The target is the polyhydroxyalkanoic acid system protein from Myxococcota, or possibly one domain of it. Its binding site is formed mostly by helices, with contributions from loops and a strand. Structures and outcomes here are computed rather than measured, so every statement about binding is a prediction from a modeled interface.

Target sequence: MKTHKIPHDLDLDLAKLAARKAAEAYGERFAEYNYKANWVRDDRVELSFEVMGKRLDGAMTVKPRQLDLELDVPFMFRPFQSKAISLIEREALSWIEKARKGELS

Starting nanobody (VHH) sequence: QLQLQESGPGLVKPSETLSLTCTVSGGSSSEAVYFSGWIRQPPGKGLEWIGHINQSGSTDFNPSLENRVTISVDTSKNQFSLKLSSVTAADTAVYYCARIEMLDFEDIFRFYRGQGTLVTVSS

At the start, the binder's CDR1 and CDR2 loops cover target M76, F77, P79, F80 and K83, while CDR3 spreads from target F80 to Y26, F30, Y33, V51, M52, L87 and E91. Each variant is made from and compared with the parent, meaning the best design so far. All substitutions are in the binder.

E31M, T59A and L103Q together score below the starting design. In the parent, E31 of CDR1 grazes target K83, T59 of CDR2 has no steady contact, and L103 of CDR3 makes a backbone hydrogen bond to target K83. Losing an acid near that lysine may matter, but the variant cannot be placed reliably on the target, so the cause is unclear.

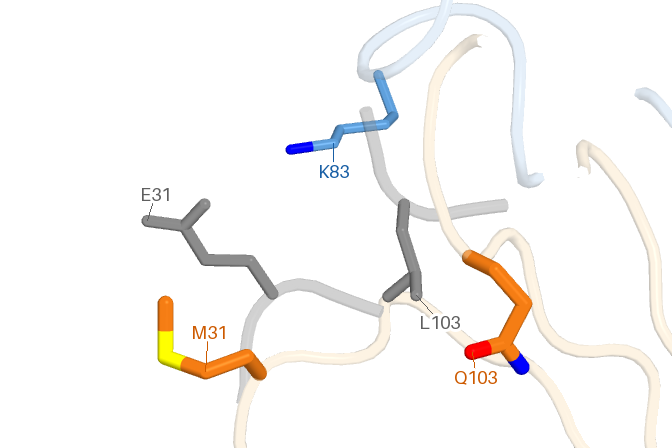
Binder L103Q and E31M near target K83, with old side chains gray, new ones orange and target residues blue. Here and below, any dashes link polar atoms that lie close in one sampled model; some don't hold up in repeat predictions, and the text doesn't count them.

With S56M and F105H, predicted affinity is lower. S56 in CDR2 has no lasting contact, whereas F105 in CDR3 lies against target Y26, F30, L87 and E91. The new geometry is uncertain, though polar histidine plausibly suits this largely hydrophobic patch less well.

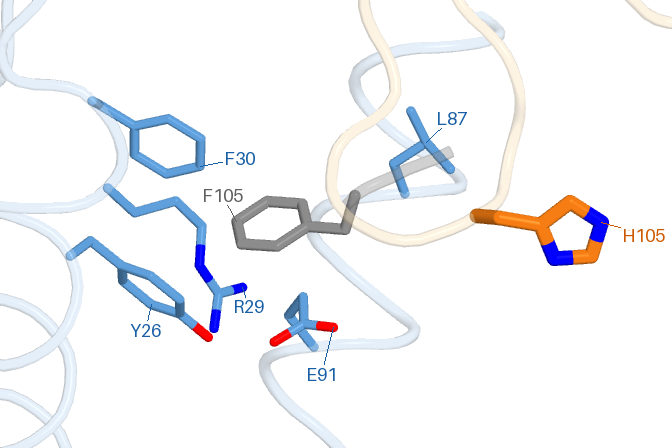
F105H, overlaid on the parent's pose, with target Y26, F30, L87 and E91.

D104L alone is predicted to be harmful. This CDR3 aspartate only brushes target L87, and the variant has no dependable pose, so contacts do not explain the result. The acid may help shape the loop or favor a solvent-facing position.

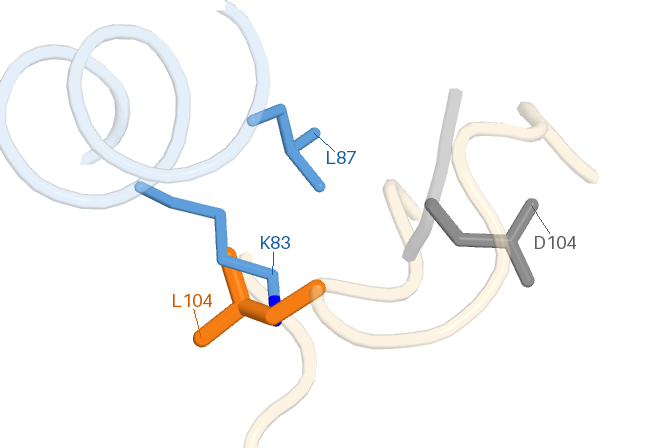
D104L, overlaid on the parent's pose, beside target K83 and L87.

V33L scores about level with the parent and is not kept. Valine at this CDR1 position touches target P79, F80 and K83. The longer leucine retains the latter two and loses the proline, while binder M102 gains a backbone hydrogen bond to target K83. The loss and gain may cancel.

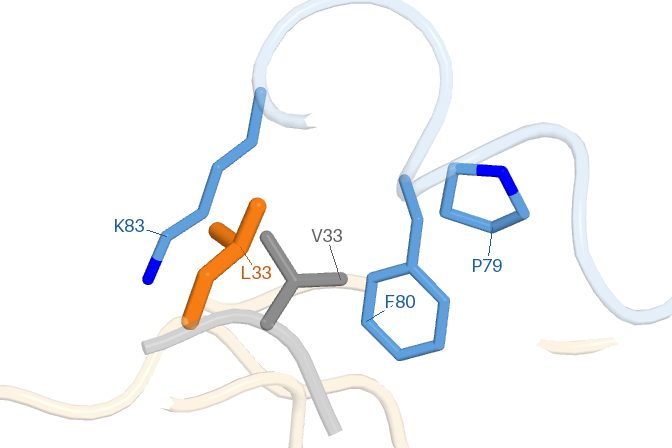
V33L with target P79, F80 and K83.

The combination of V33W, H52L and N54M underperforms in silico. Besides altering V33, it replaces the CDR2 residues H52, which rests on target M76, and N54, which rests on target P79. Tryptophan could crowd a space that accepts valine or leucine, but no reliable complex is available to show this.

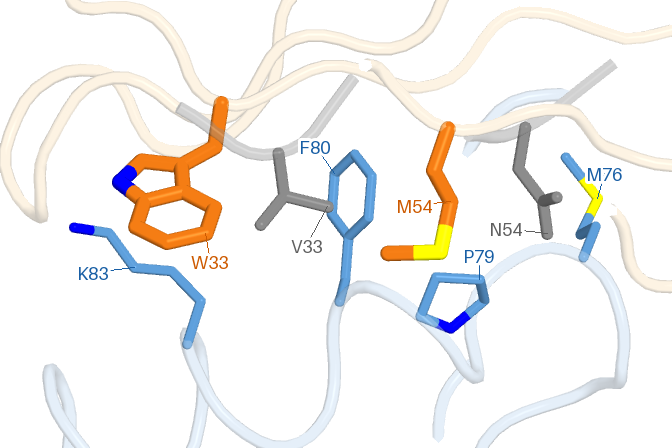
V33W and N54M with target M76, P79, F80 and K83.

N54S, F105I and I108L together score above the parent, and all are carried forward. S54 keeps the contact with target P79. The smaller I105 holds target F30 and E91 but gives up Y26 and L87. Position 108 in CDR3 moves from target F30 to Y33, and binder F109 gains a backbone hydrogen bond to that tyrosine. Less bulk at 105 may let the loop settle differently, although no substitution is isolated here.

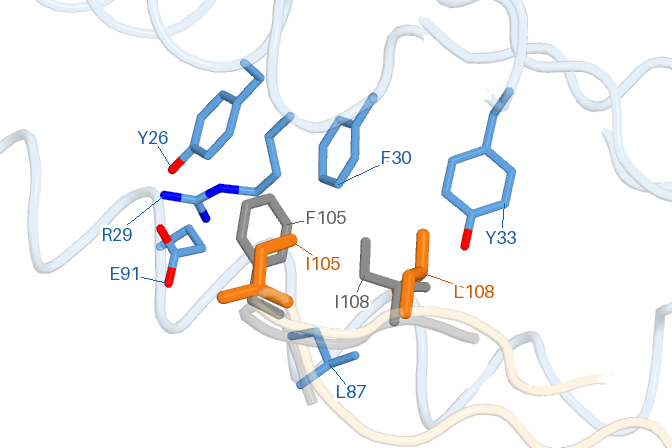
F105I and I108L with target Y26, F30, Y33, L87 and E91.

A variant with I100M, M102L and F109N is expected to be a far weaker binder. All three sites provide CDR3 packing in the parent: I100 on target M52 and F80, M102 on target F80, K83 and A84, and F109 on target Y33, V51 and F80. The variant's placement is unresolved. Disturbing so much around target F80, including trading a ring for a polar amide, is a likely cause.

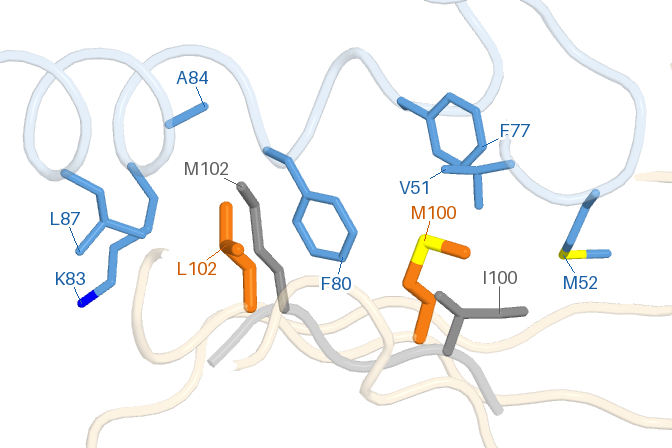
M102L and I100M with target M52, F80, K83 and A84.

Predicted affinity is much lower with V33D and M102L. Both original side chains lie against target F80 and K83, and the model finds no convincing arrangement for their replacements. Burying aspartate beside a phenyl ring would be costly even with a lysine nearby, and branched leucine may not follow methionine's flexible path.

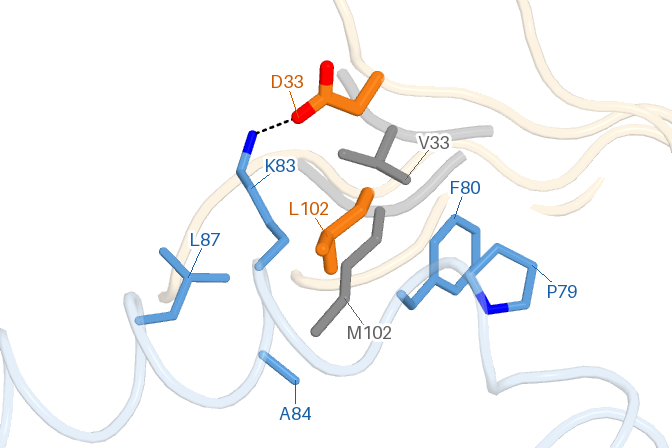
M102L and V33D with target P79, F80, K83 and A84.

F35V outperforms the parent in silico and is retained. The CDR1 phenylalanine touches target M76, F77 and F80, whereas valine touches target P79 and F80. Other binder residues gain contacts: D60 with target F75, M102 with target L87, and F109 with target F77. This suggests that the large ring keeps the surrounding surfaces from closing together.

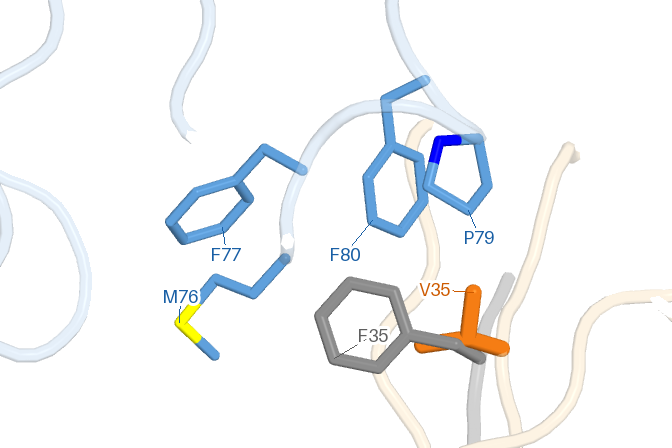
F35V with target M76, F77, P79 and F80.

I105L, F109W and F111Y, all in CDR3, jointly score below the parent. L105 adds target L87 and a backbone hydrogen bond to target R29. However, W109 keeps its packing without the backbone hydrogen bond to target Y33, and Y111 retains target M52 but loses V51. Binder W49 also leaves target M76, and binder H52 and D60 lose hydrogen bonds to that residue's backbone. The larger aromatics may shift the whole binder.

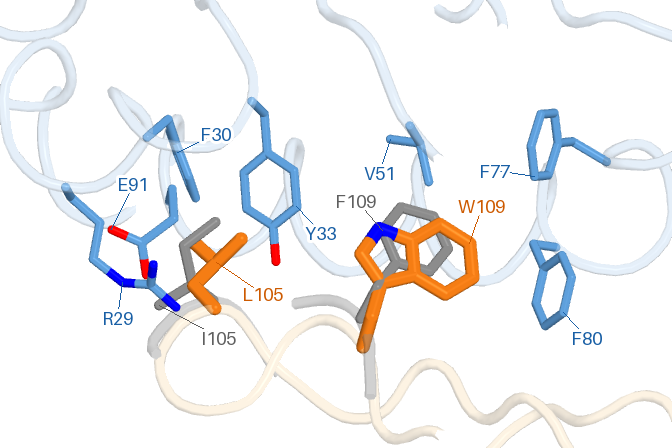
F109W and I105L with target R29, F30, Y33, V51, F80 and E91.

Pairing V33M with I105F is predicted to be very harmful. M33 touches target F80 and K83 as valine does, the restored F105 regains target Y26 and L87, and binder M102 adds a backbone hydrogen bond to target K83. Yet binder E31 loses its backbone hydrogen bond to that lysine, and binder H52 and D60 lose theirs to the backbone of target M76. Extra bulk seems to buy local packing at the expense of fit elsewhere.

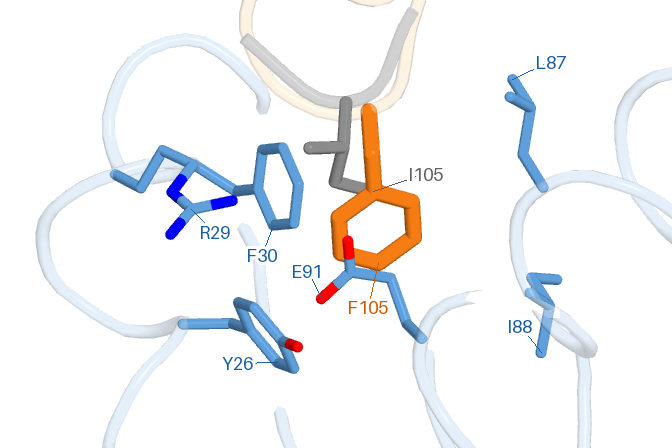
I105F with target Y26, F30, L87 and E91.

The variant carrying E101F, M102V and I105W scores far below the parent. E101 in CDR3 only skims target F80, while M102 spans target F80, K83, A84 and L87. Valine may be too short for that span, and tryptophan too large beside target F30 and E91, but there is no trustworthy pose to confirm either idea.

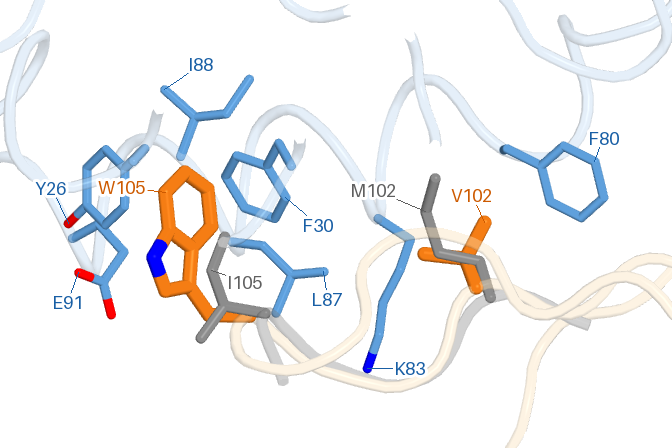
I105W and M102V with target F30, F80, K83, L87 and E91.

I105K with F111Y is expected to give a much weaker binder. The parent sets I105 against target F30 and E91, and F111 against target V51 and M52. Lysine could in principle pair with the glutamate, but no clear binding mode emerges. Adding a charge and a hydroxyl to nonpolar contacts may cost too much in lost hydration.

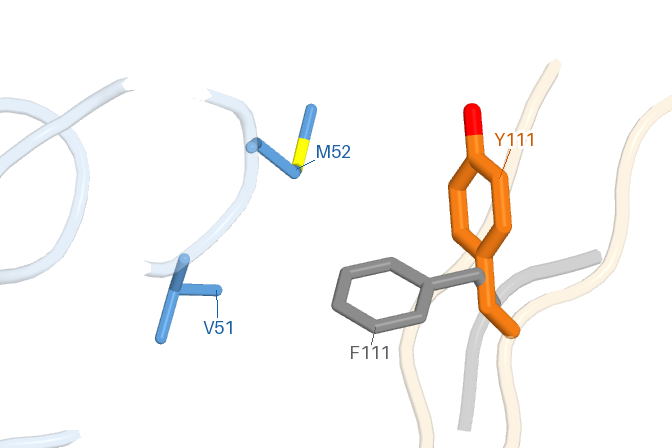
F111Y, overlaid on the parent's pose, beside target V51 and M52.

With D60I and I100L, predicted affinity is higher, and this variant becomes the parent. I60 in CDR2 gives up the aspartate's hydrogen bond to the backbone of target M76, keeps packing against target F75 and M76, and adds P79. L100 retains target M52 and F80 and picks up target F77, which binder F109 releases. Binder framework residues W49 and P63 now reach target F75. Broader hydrophobic coverage probably outweighs the lost bond, though the share of each substitution is unknown.

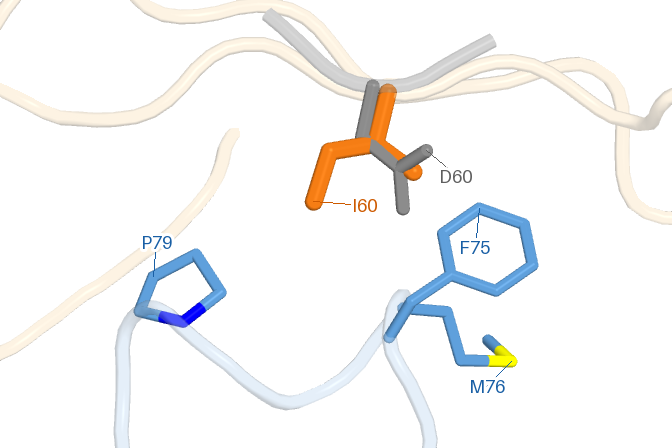
D60I with target F75, M76 and P79.

I60L, M102D and D104W together underperform badly in silico. They reshape the contact with target F75, M76 and P79, put a charge where methionine covers target F80 through L87, and replace a peripheral acid with a large ring. Charge burial at 102 is a plausible problem, but the modeled complex is too uncertain to assign a cause.

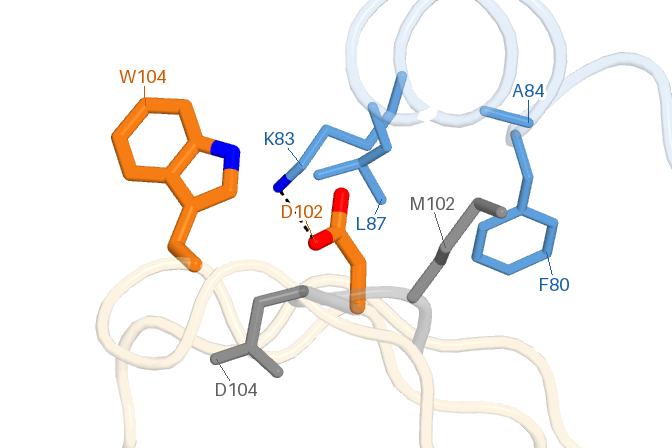
M102D and D104W with target F80, K83, A84 and L87.

F109Y by itself scores below the parent. Tyrosine still meets target Y33 and V51, but exchanges target F80 for M52 and loses the backbone hydrogen bond to target Y33. The added hydroxyl appears to displace the ring from its hydrophobic seat.

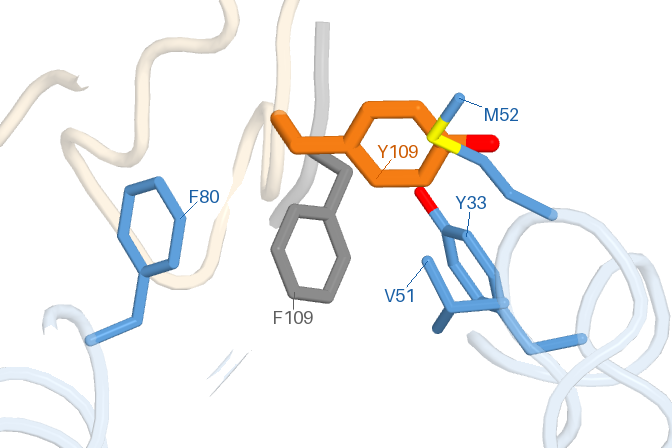
F109Y with target Y33, V51, M52 and F80.

Combining V33I, H52E and F109I gives far lower predicted affinity. I33 keeps valine's contacts. E52 still touches target M76 but no longer bonds to its backbone, perhaps because glutamate lacks histidine's donor group. I109 gains target F77 but loses target Y33 entirely. Binder S54 and I60 also come away from target P79 and M76, respectively. New salt bridges, from binder D104 to target R90 and binder E106 to target R29, do not compensate, nor does binder I105 reaching target L87.

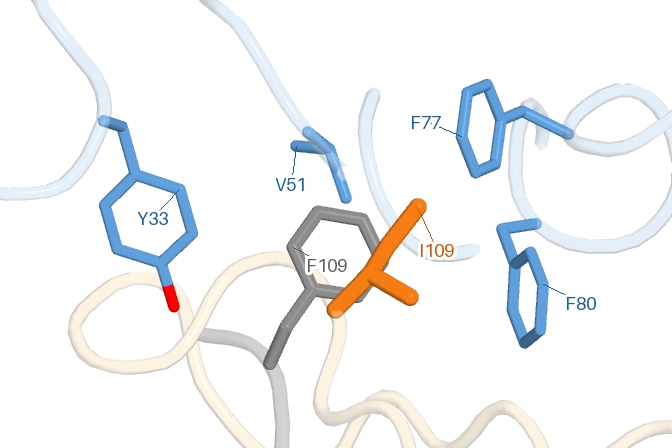
F109I with target Y33, V51, F77 and F80.

V35T, I105D and F109R are predicted to be very harmful as a set. Each puts a polar or charged group into a packing position: 35 against target P79 and F80, 105 against target F30 and E91, and 109 against target Y33, V51 and F80. No credible pose results. Lost hydrophobic burial, and possibly repulsion between the new aspartate and target E91, could account for the drop.

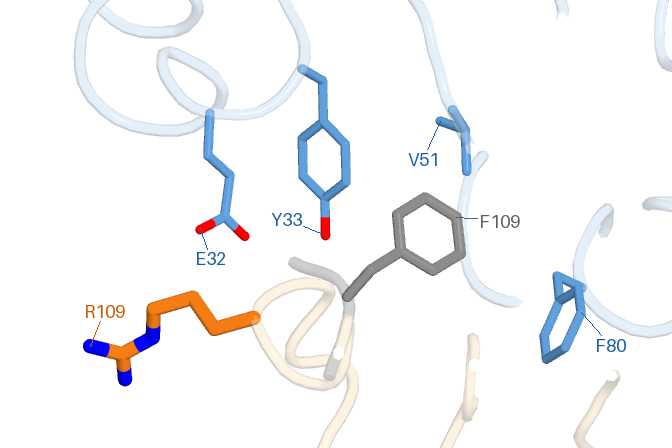
F109R with target E32, Y33, V51 and F80.

The best design overall carries F35V, N54S, D60I, I100L, F105I and I108L. It scores far above the start, and its interface is modeled with confidence.

Its sequence: QLQLQESGPGLVKPSETLSLTCTVSGGSSSEAVYVSGWIRQPPGKGLEWIGHISQSGSTIFNPSLENRVTISVDTSKNQFSLKLSSVTAADTAVYYCARLEMLDIEDLFRFYRGQGTLVTVSS

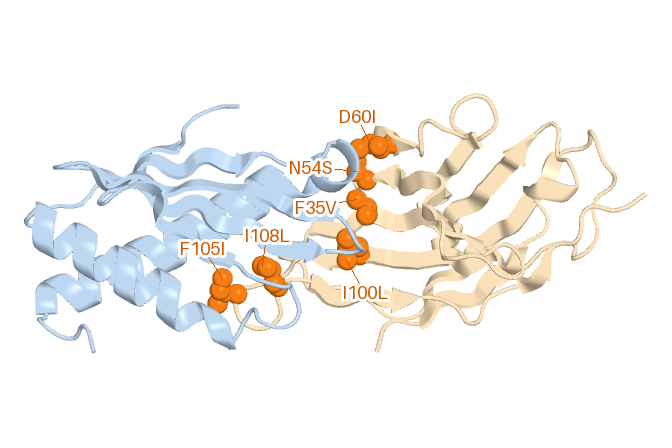
The whole final complex, with the target pale blue, the binder pale orange and side chains that differ from the start as orange spheres.

For this target, the predictions favor a broad hydrophobic face of moderately sized side chains. Around target F80, that means valine at binder positions 33 and 35, leucine at 100, methionine at 102 and phenylalanine at 109, where even tyrosine is predicted to be harmful. Target F75, M76 and P79 are best served by an aliphatic residue at binder 60, supported by framework W49 and P63 and a hydrogen-bonding histidine at 52. Toward target F30 and Y33, the favored design uses isoleucine at 105 and leucine at 108, with phenylalanine at 111 against target M52.

The predictions also favor preserving the backbone-mediated hydrogen bonds to target Y33, M76 and K83, and keeping binder D104 despite its minimal contact. They disfavor large rings at binder 35 and probably 105, polar or charged groups at the packing positions, and added contacts that come at the cost of fit elsewhere.